The target is heptaprenylglyceryl phosphate synthase from Listeria monocytogenes serotype 4a.

Target sequence: MKHLFKLDPAKNLPMNDLTKLVHSGTDGFIIGGTDNVQIEAVQKLYELLGETDLPIFLEISNESMILPEADHFLIPVVLNTENSKWTHGLHQELIKEMGAFIPWKRVTAEGYVILNKDAKVAHLTEAKTDLTDEDIVAYARLAENIFHLPIFYVEYSGMYGDPEVVRKAGAALSNTKFWYGGGIRSKEQAAEMAKYADTIIVGNIIYEDLEKALETATIFRKKTV

Starting minibinder sequence: SRERREARRNRKLRQVLAAVLPYIEEGPDPPPPAVLRWYRHIKATAIRWLKEWRGIDASGLSEAELKELIRRVLAE

Predicted structure:
């Protein structure tokens, strides 16, 4: 799994455009949103994508994102914050209420490092974004060797990150899968980050220039047998 | 293909049906609001998929009747 498109259920995407994304050569989809997400919109998008054989991951930003019928849930664990609410606090409260009903075999934790100081998510989570390369490498080692997280996710949001930082973070990981998201707007940028990350996440460009978004998936397309 | 789509739908229907049973059988009384909301959602989805994918109308069933229907379908 090398390439995923990240879709926001609160944003409008014509059916023809969705069909092009499905046939682009991507390995699947993340459904994830920020504000004003309605469960009906999430369900509609999930079911439209569910007519494909591609995996669909539901990234849970809040309780209203949860479709119990989903096959894959991504649970953000924000590492670079001192507010435990975003590391485990909100998680524990939901688990206390609903843990007996959570389909644990479909849950995957992602160790999230948020690096764009200007992003809404950085403000919301009180992220410590003024980090050195050595800080980010230490978070990667923490995620893999102490927490044993399945995913380490470097999130630059709408900003294209520094490839040298991404290279160093990836080099620190052996077993934890390395995911990169942020500012990929071309196949050249996709190819660059794919050298260092196991998976690249392409989001914003979908809604700004669909043809550029589609191009990011073409470098992973294989001649089928 | 049509065969792959039908197999995926059957797998997902069975998964959803199995998920409804604990809500009916396990009973915090009253259930917390979040549990009740998840239950209402998964139940509605199960009923809709039974109709759309299997032609079975479960919309008027009591919880006891729904439980028996689910067990019958899962035993197939």
């Amino acid at each position: 799994m090398k390439h995923l498109f990240k879709l926001d259920p609160a944003k409008n995407l014509p059916m023809n455009d969705l069909t092009k994304l499905v046939h682009s050569g991507t390995d699947g989809f993340i459904i994830g949103g920020t504000d004003n997400v309605q469960i009906e919109a999430v369900q509609k998008l999930y079911e439209l994508l569910g007519e494909t054989d591609l995996p669909i991951f539901l990234e849970i930003s809040n309780e209203s994102m949860i479709l119990p019928e989903a096959d894959h849930f991504l649970i953000p664990v924000v590492l670079n914050t001192e507010n435990s609410k975003w590391t485990h606090g909100l998680h524990q409260e939901l688990i206390k209420e609903m843990g007996a009903f959570i389909p644990w075999k479909r849950v995957t934790a992602e160790g999230y490092v948020i690096l764009n100081k200007d992003a809404k998510v950085a403000h919301l989570t009180e992220a410590k974004t003024d980090l050195t390369d050595e800080d980010i490498v230490a978070y990667a080692r923490l995620a893999e060797n102490i927490f044993h997280l399945p995913i380490f996710y470097v999130e630059y949001s709408g900003m294209y990150g520094d490839p040298e930082v991404v290279r160093k973070a990836g080099a620190a990981l052996s077993n934890t899968k390395f995911w990169y998201g942020g500012g990929i707007r071309s196949k050249e940028q996709a190819a660059e980050m794919a050298k260092y990350a196991d998976t690249i996440i392409v989001g914003n460009i979908i809604y700004e220039d669909l043809e550029k978004a589609l191009e990011t998936a073409t470098i992973f397309r294989k001649k089928t047998v | 293909s049509r065969e792959r789509r039908e197999a995926r739908r059957n797998r997902k229907l069975r998964q959803v049906l199995a998920a409804v049973l604990p809500y009916i059988e396990e009973g915090p009384d009253p259930p917390p609001p979040a549990v009740l909301r998840w239950y209402r959602h998964i139940k509605a989805t199960a009923i809709r998929w039974l109709k759309e994918w299997r032609g079975i109308d479960a919309s008027g069933l009591s919880e006891a009747e729904l439980k028996e229907l689910i067990r019958r379908v899962l035993a197939e």

All structures and binding outcomes here are computed, and none has been measured in an experiment.

Q: In the starting binder, Arg11 on helix 1 forms a salt bridge with target Asp71. His41 on helix 2 rests against target Ile39 and Pro68 and hydrogen-bonds to Glu69. Evaluate Arg11Asn with His41Glu: better binder, worse binder, or equivalent?

A: A far worse binder by prediction, so the starting design remains the parent sequence. The variant cannot be placed reliably on the target, leaving its contacts unknown. Removing a positive charge and adding a negative one probably suits this acidic surface poorly.

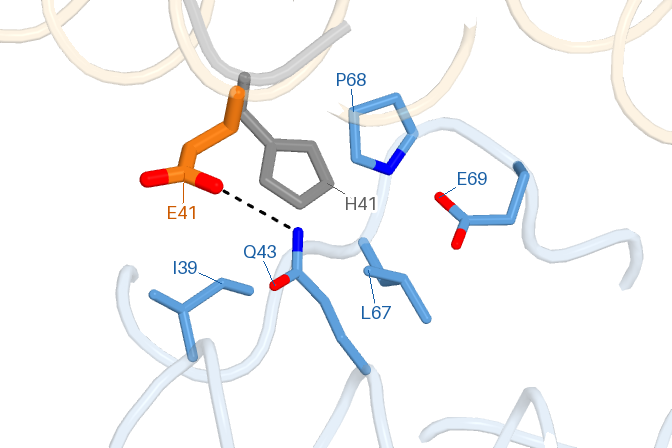
His41Glu is shown with the old side chain in gray, the new one in orange, and target Ile39, Gln43, Pro68 and Glu69 in blue. Throughout, dashed lines are the polar contacts of just the one model drawn; some don't hold up in repeat predictions, and the text doesn't count them.

Q: Binder Val16 touches target Glu69, and binder Arg37 pairs with target Glu63. Is the Val16Tyr, Arg37Ser variant a stronger binder than the parent sequence?

A: No, it is predicted to be weaker and is dropped. Tyr16 reaches target Pro68 as well as Glu69, but Ser37 makes no lasting contact, and binder Arg8 loses hydrogen bonds to the target backbone. These polar losses may outweigh the added packing.

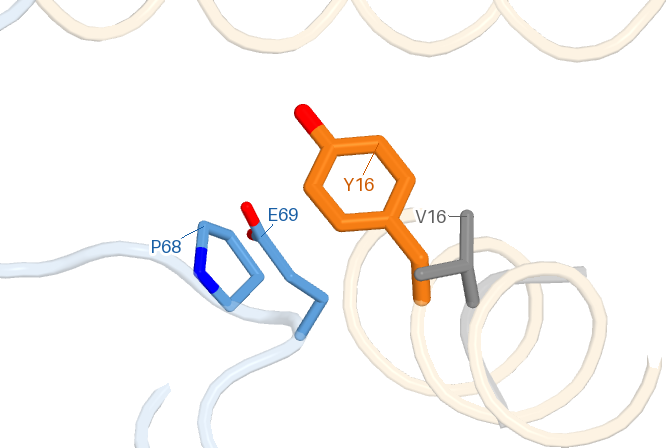
Val16Tyr is shown beside target Pro68 and Glu69.

Q: Consider Tyr23Phe, His41Asn and Trp49Lys. Tyr23 lies against target Phe101, His41 against target Ile39, Pro68 and Glu69, and Trp49 against that same glutamate. Do the replacements raise, lower, or preserve binding?

A: They lower predicted binding, and the parent stays. Phe23 keeps its contact, Asn41 trades the histidine's partners for a hydrogen bond to target Gln43, and Lys49 only grazes target Glu47. Reduced packing along helix 2 is a plausible cause.

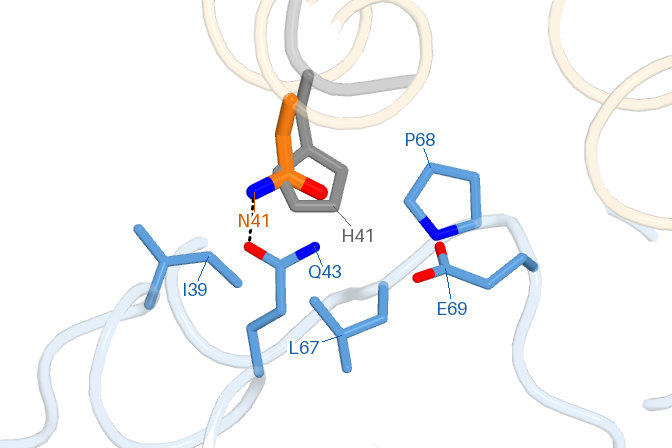
His41Asn appears with target Ile39, Gln43, Pro68 and Glu69.

Q: Binder Gln15 hydrogen-bonds to target Asp71 and leans on Arg106, while binder Tyr23 and Trp49 touch target Phe101 and Glu69, respectively. What is the verdict on Gln15Gly, Tyr23Phe and Trp49Lys?

A: Neutral in the prediction, and not adopted. The binder shifts position and Gly15 has no steady partner, but Phe23 meets target Pro68 and Phe101, and Lys49 forms a salt bridge with target Glu47. Gains and losses seem to cancel. The previous variant shares Tyr23Phe and Trp49Lys, which points to Asn41 as its likely liability.

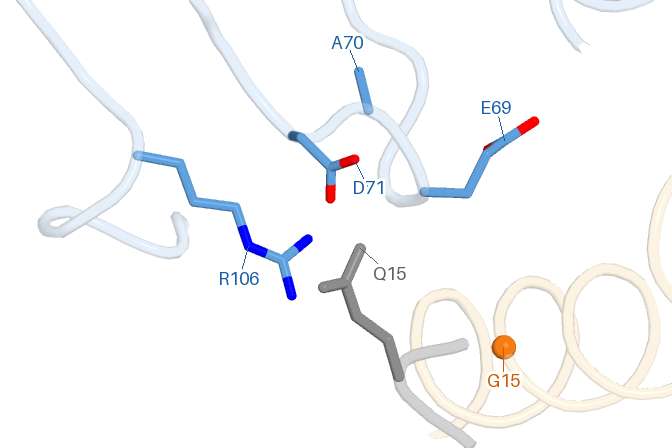
Gln15Gly is drawn near target Glu69, Ala70, Asp71 and Arg106.

Q: Binder Thr45 hydrogen-bonds to target Gln43, and binder Trp49 rests on target Glu69. True or false: Thr45Ser with Trp49His strengthens binding.

A: False; predicted binding gets much weaker, and the parent stands. No dependable bound arrangement emerges, so contacts cannot explain the drop or assign it to either replacement.

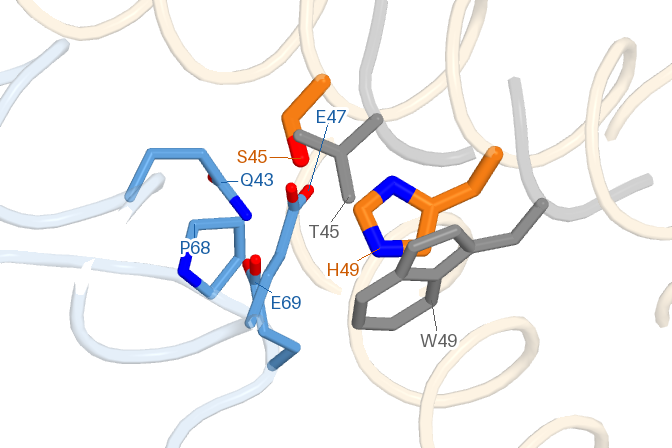
Thr45Ser and Trp49His are shown with target Gln43, Glu47, Pro68 and Glu69.

Q: Binder Glu26 brushes target Phe101, Ala34 sits against target Glu97 and Met98, and His41 contacts target Ile39, Pro68 and Glu69. What is the effect of Glu26Phe, Ala34His and His41Thr?

A: Negative, as computed, so none is kept. The variant's placement is too uncertain to read contacts from. Losing the ring at position 41 may contribute, though the other replacements could matter as much.

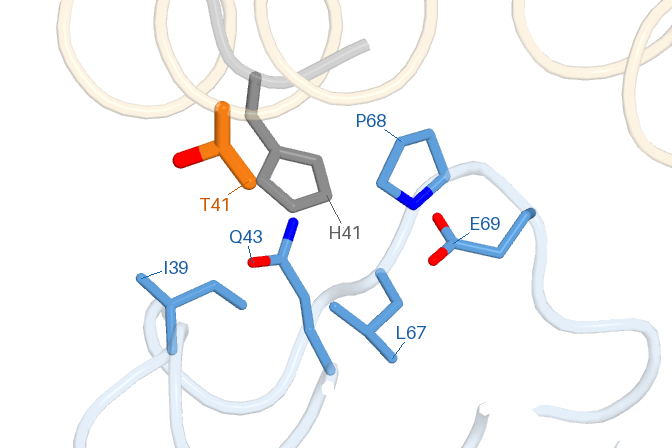
His41Thr appears beside target Ile39, Gln43, Pro68 and Glu69.

Q: Binder Lys12 lies against target Tyr46, hydrogen-bonds to it and to the Glu69 backbone, and pairs with Asp71. Binder Gln15 contacts target Asp71 and Arg106. Evaluate Lys12Arg with Gln15Arg: better, worse, or equivalent?

A: A far better binder by prediction, and it becomes the parent sequence. Arg12 keeps target Tyr46, lies along Gly50 and Glu69, and hydrogen-bonds to the Gly50 backbone. Arg15 takes over the salt bridge to target Asp71 and bonds to the backbone of Glu69 and Ala70, despite the positive Arg106 nearby. Arginine's broad, donor-rich end probably suits this mix of carboxylates and backbone carbonyls, although the credit belongs to the pair.

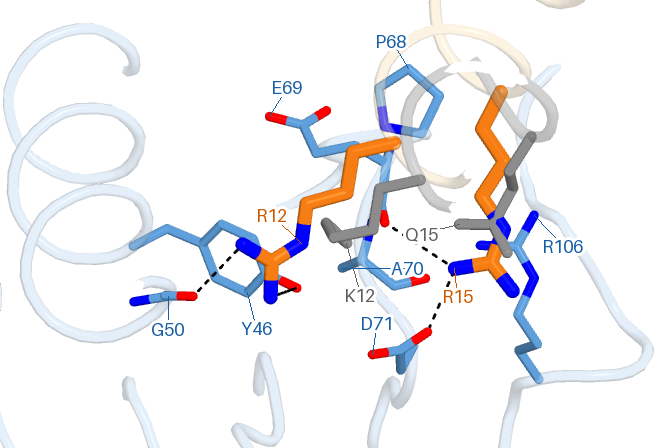
Gln15Arg and Lys12Arg are shown among target Tyr46, Gly50, Glu69, Ala70, Asp71 and Arg106.

Q: Consider His41Asp with Trp49Lys. In the new parent, His41 sits against target Ile39, Glu40 and Gln43, hydrogen-bonding to the last, and Trp49 covers target Glu47 and Glu69. Is binding raised, lowered, or preserved?

A: It is sharply lowered in the model, and the variant is discarded. Lys49 pairs with target Glu47, while Asp41 still touches target Ile39 but brings its negative charge close to Glu40. That repulsion is the likelier cause, since Lys49 has already appeared in a neutral variant.

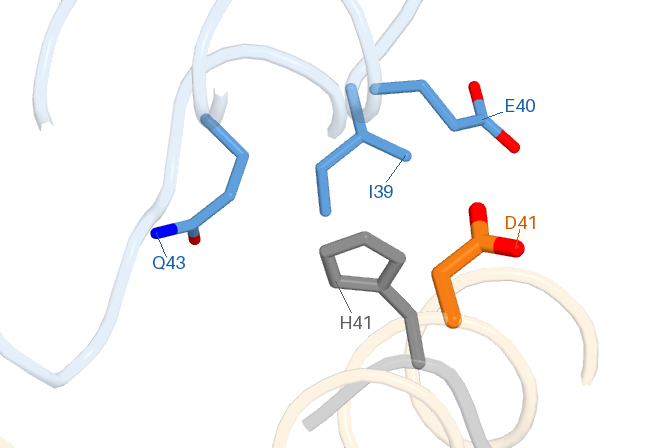
His41Asp is drawn with target Ile39, Glu40 and Gln43.

Q: Pro32 in the binder's loop touches target Glu97, His41 meets target Ile39, Glu40 and Gln43, and Ile42 rests on target Pro68. What is the verdict on Pro32His, His41Phe and Ile42Met?

A: Slightly beneficial by prediction, and all three enter the parent sequence. Each new side chain keeps the same neighbors, although Phe41 cannot make the hydrogen bond to target Gln43. A subtly better fit is possible, but the contacts offer no clear explanation.

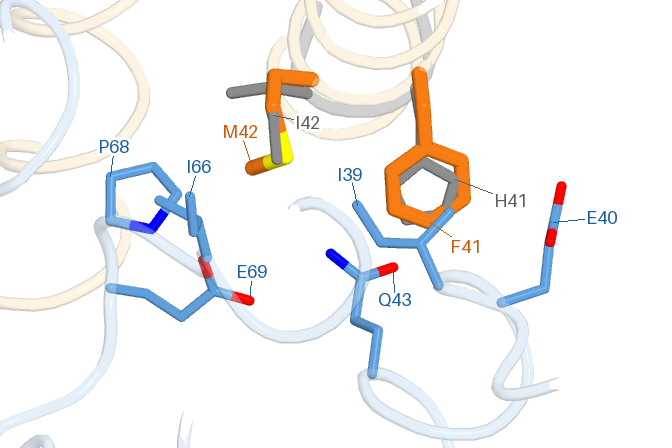
His41Phe and Ile42Met appear with target Ile39, Glu40, Gln43 and Pro68.

Q: Binder Arg9 pairs with target Glu51, Phe41 lies on target Ile39, Glu40 and Gln43, and Trp49 on target Glu47 and Glu69. True or false: Arg9His, Phe41His and Trp49Lys together strengthen binding.

A: False; predicted binding is essentially unchanged, and the parent is retained. His9 hydrogen-bonds to target Glu51, His41 regains the bond to target Gln43, and Lys49 forms salt bridges with target Glu47 and Glu69. These gains may offset the salt bridges lost at binder positions 9 and 37.

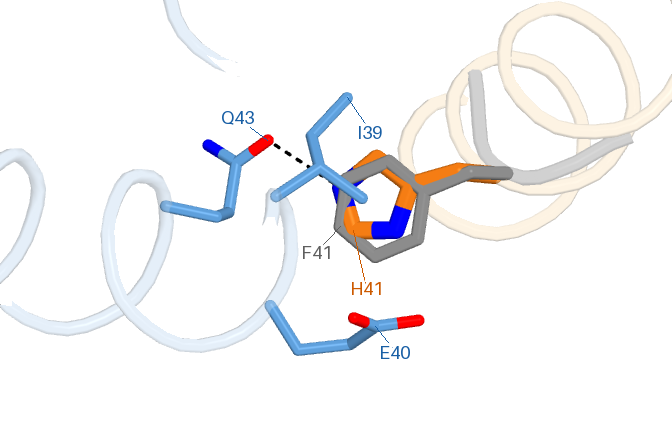
Phe41His is shown against target Ile39, Glu40 and Gln43.

Q: Binder Arg8 pairs with target Asp53 and bonds to the backbone of Gly50 and Glu51. Binder Arg15 does likewise with target Asp71 and the backbone of Glu69 and Ala70, while Phe41 covers target Ile39, Glu40 and Gln43. What is the effect of Arg8Tyr, Arg15Tyr and Phe41Tyr?

A: Negative, and strongly so in the prediction, leaving the parent in place. Tyr8 hydrogen-bonds to target Tyr46 and Gly50, Tyr15 merely rests on target Glu69 and Arg106, and Tyr41 adds a bond to target Gln43. Neutral rings probably cannot make up for the arginines' salt bridges.

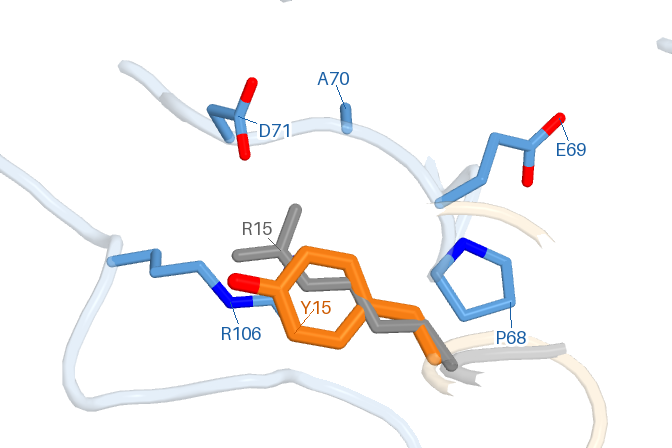
Arg15Tyr is drawn beside target Pro68, Glu69, Ala70, Asp71 and Arg106.

Q: Binder Arg8 engages target Gly50, Glu51 and Asp53, and Ala19 touches target Pro68. Binder Trp38 nestles among target Pro68, Met98 and Phe101 and hydrogen-bonds to the Ile66 backbone. Is the Arg8Gln, Ala19Met, Trp38Tyr variant a stronger binder than the parent sequence?

A: No, it is modelled as weaker and set aside. Met19 extends to target Phe101, and Tyr38 keeps the backbone bond but leaves target Pro68. Gln8 retains only the bond to target Gly50. The missing salt bridge to target Asp53 and the smaller ring at 38 are both plausible costs.

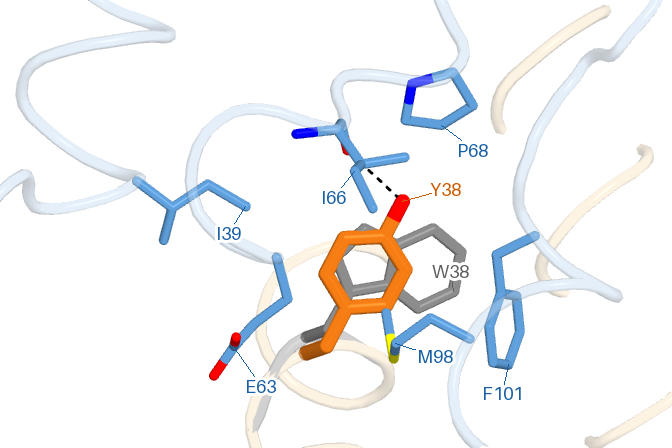
Trp38Tyr appears among target Ile39, Ile66, Pro68, Met98 and Phe101.

Q: Binder Ala19 touches target Pro68, Arg37 pairs with target Glu63, and Trp49 lies across target Glu47 and Glu69. Evaluate Ala19Phe, Arg37Asn and Trp49His: better, worse, or equivalent?

A: Far worse by prediction, so the parent continues. Phe19 reaches target Pro68 and Phe101, Asn37 finds no stable partner, and His49 only hydrogen-bonds to target Glu47. Removing Arg37 and introducing His49 have each accompanied an earlier decline, so either or both may be responsible.

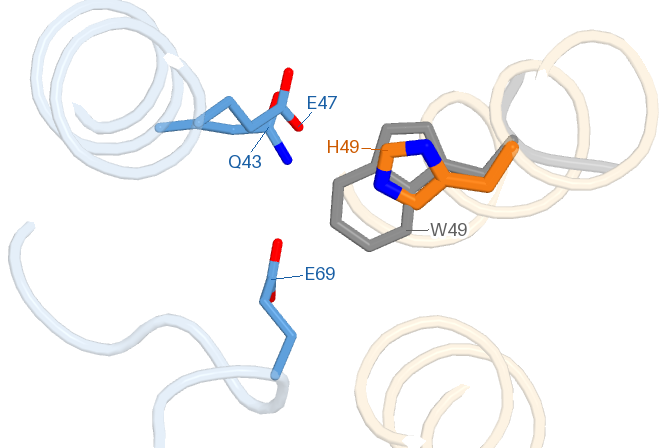
Trp49His is shown near target Gln43, Glu47 and Glu69.

Q: Binder Arg15 grips the target loop from Pro68 to Asp71, Trp38 contacts target Ile66, Pro68, Met98 and Phe101, and Phe41 covers target Ile39, Glu40 and Gln43. Do Arg15Lys, Trp38Phe and Phe41Asn make a stronger binder?

A: No, a much weaker one is predicted, and it is not kept. Its position on the target is unresolved, so any explanation is tentative. Lysine preserves charge without arginine's spread of hydrogen-bond donors, and the other replacements shrink the surface available for packing.

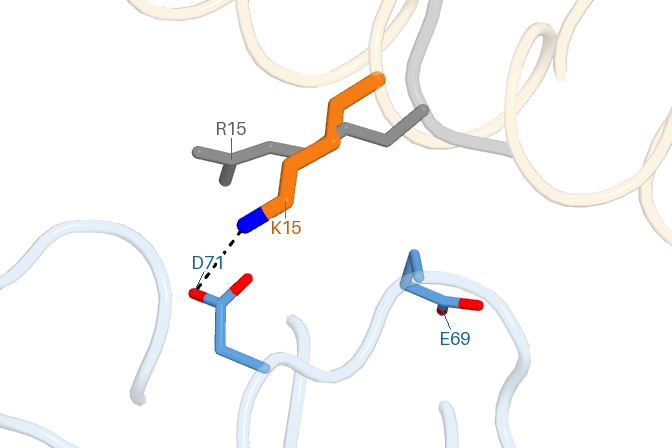
Arg15Lys is shown with target Glu69 and Asp71, with the old binder superimposed on the new pose.

Q: Consider Arg15Tyr with Trp38Tyr. Arg15 pairs with target Asp71 and bonds to the adjoining backbone, while Trp38 bonds to the backbone of target Ile66 and lies among Pro68, Met98 and Phe101. Do the replacements raise, lower, or preserve binding?

A: They greatly lower computed binding, and the parent stays. Tyr15 hydrogen-bonds to target Asp71 but lacks the salt bridge and backbone bonds. Tyr38 gains target Ile39 while losing Phe101 and the bond to Ile66. Both tyrosines remain in contact, which suggests that simply occupying these sites is insufficient.

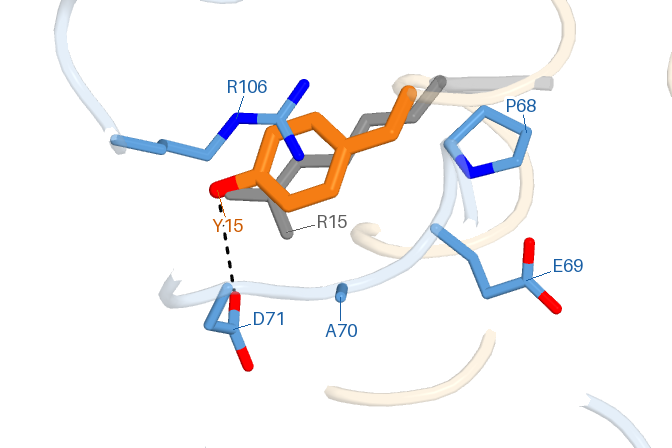
Arg15Tyr appears with target Glu69, Ala70, Asp71 and Arg106.

Q: Binder Tyr23 touches target Phe101, Trp38 meets target Ile66, Pro68, Met98 and Phe101, and Phe41 meets target Ile39, Glu40 and Gln43. What is the verdict on Tyr23Phe, Trp38Phe and Phe41His?

A: Detrimental in the prediction, and not carried forward. Phe23 keeps its contact and His41 adds a bond to target Gln43. Phe38 occupies the same hydrophobic patch but has no ring NH to offer the backbone of target Ile66. It is the likeliest cause, as the other replacements each occur in neutral variants.

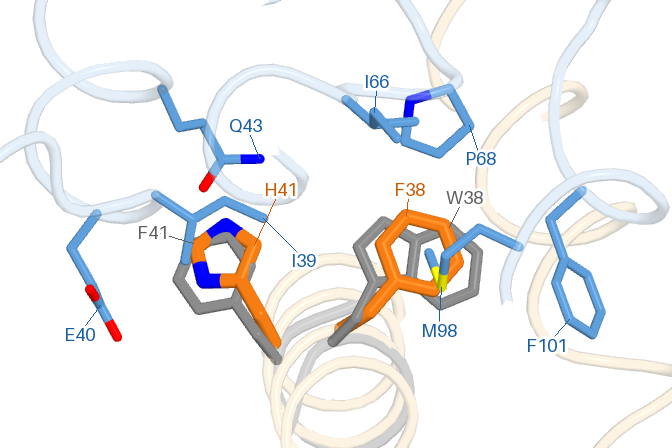
Trp38Phe and Phe41His are drawn with target Ile39, Gln43, Ile66, Pro68, Met98 and Phe101.

Q: Binder Pro22 has no consistent target contact, Phe41 rests on target Ile39, Glu40 and Gln43, and Trp49 on target Glu47 and Glu69. True or false: Pro22Phe, Phe41His and Trp49Lys strengthen binding.

A: True, predicted binding improves, and this variant becomes the parent sequence. Phe22 settles against target Ala100 and Phe101, His41 hydrogen-bonds to target Gln43, and Lys49 pairs with target Glu47 and Glu69. The last two replacements are neutral alongside Arg9His, so the new hydrophobic contact probably drives the gain, although keeping Arg9 may also matter.

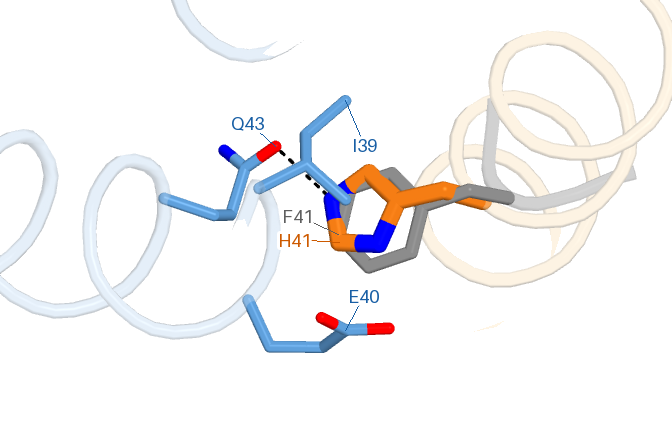
Phe41His appears beside target Ile39, Glu40 and Gln43.

Q: Binder Trp38 still bonds to the backbone of target Ile66 amid Pro68, Met98 and Phe101, and Lys49 pairs with target Glu47 and Glu69. What is the effect of Trp38Phe with Lys49Tyr?

A: Negative, as modelled, so the parent is unchanged. Phe38 again packs without the backbone bond. Tyr49 touches and hydrogen-bonds to target Glu47 but gives up the salt bridges. Both losses may contribute.

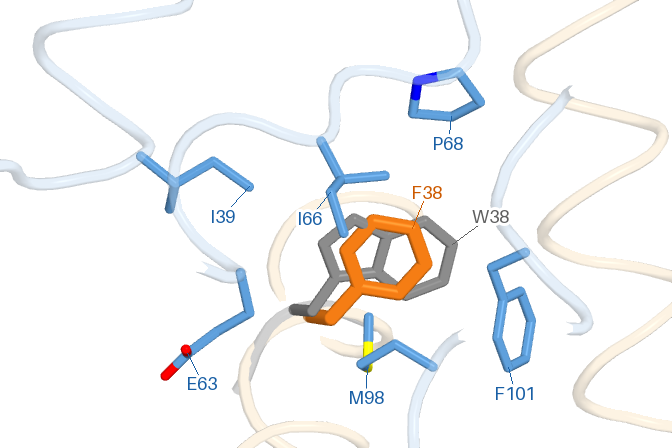
Trp38Phe is shown among target Ile66, Pro68, Met98 and Phe101.

Q: Binder Arg11 pairs with target Asp71, His41 contacts target Ile39, Glu40 and Gln43, and Met42 touches target Pro68. Evaluate Arg11Met, His41Tyr and Met42Tyr: better, worse, or equivalent?

A: A worse binder by prediction, and it is not adopted. Tyr41 preserves the histidine's contacts, and Tyr42 spreads over target Ile39 and Leu67 through Glu69, hydrogen-bonding to Gln43 and Glu69. However, Met11 scarcely reaches target Asp71, and binder Lys49 loses its pairing with target Glu69. The added contacts apparently fail to repay the lost salt bridges.

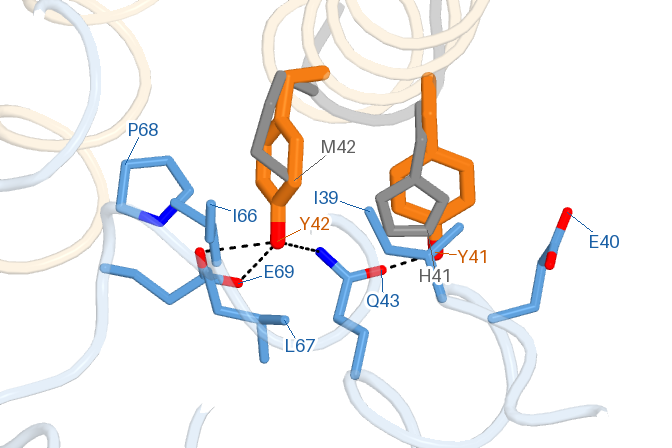
Met42Tyr and His41Tyr are drawn with target Ile39, Glu40, Gln43, Leu67, Pro68 and Glu69.

Q: Which design is best overall?

A: It is the one carrying Lys12Arg, Gln15Arg, Pro22Phe, Pro32His, Ile42Met and Trp49Lys, with position 41 back at histidine. It is predicted to bind far better than the starting design, and its interface is modelled with confidence.

Final sequence: SRERREARRNRRLRRVLAAVLFYIEEGPDPPHPAVLRWYRHMKATAIRKLKEWRGIDASGLSEAELKELIRRVLAE

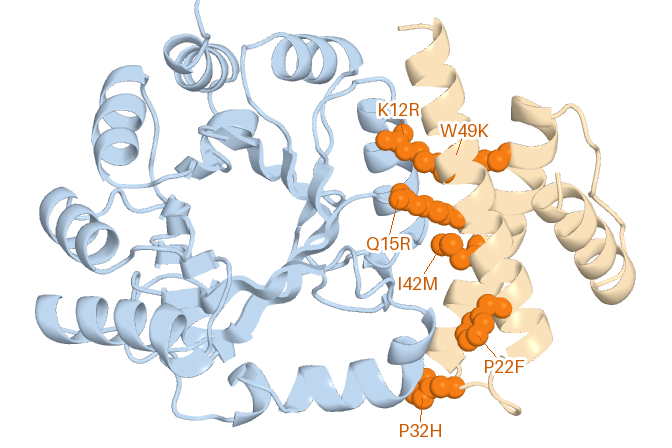
The whole final complex is shown with the target in pale blue, the binder in pale orange, and side chains that differ from the start as orange spheres.

Q: What does this target want from a binder?

A: The predictions favor positive side chains facing its acidic residues, together with aromatic packing around target Phe101. Because every variant combines replacements, the preferences at single positions are inferences.

On binder helix 1, they favor arginines at 12 and 15, which together give the largest predicted gain and engage target Tyr46, Asp71 and exposed backbone. Binder Arg8 and Arg11 appear worth keeping for target Asp53 and Asp71. Phenylalanine at 22 and an aromatic ring at 23 suit target Phe101.

On helix 2, they favor tryptophan at 38, which combines hydrophobic packing with a hydrogen bond to the target backbone, and arginine at 37. Position 41 does best with histidine or phenylalanine against target Ile39, Glu40 and Gln43, position 42 with methionine or isoleucine on target Pro68, and position 49 with lysine or tryptophan beside target Glu47 and Glu69.

The predictions argue against acidic or small polar residues at 41, smaller rings at 38, histidine at 49, and trading the arginines at 8, 11, 15 or 37 for neutral side chains, even when the variant gains packing elsewhere.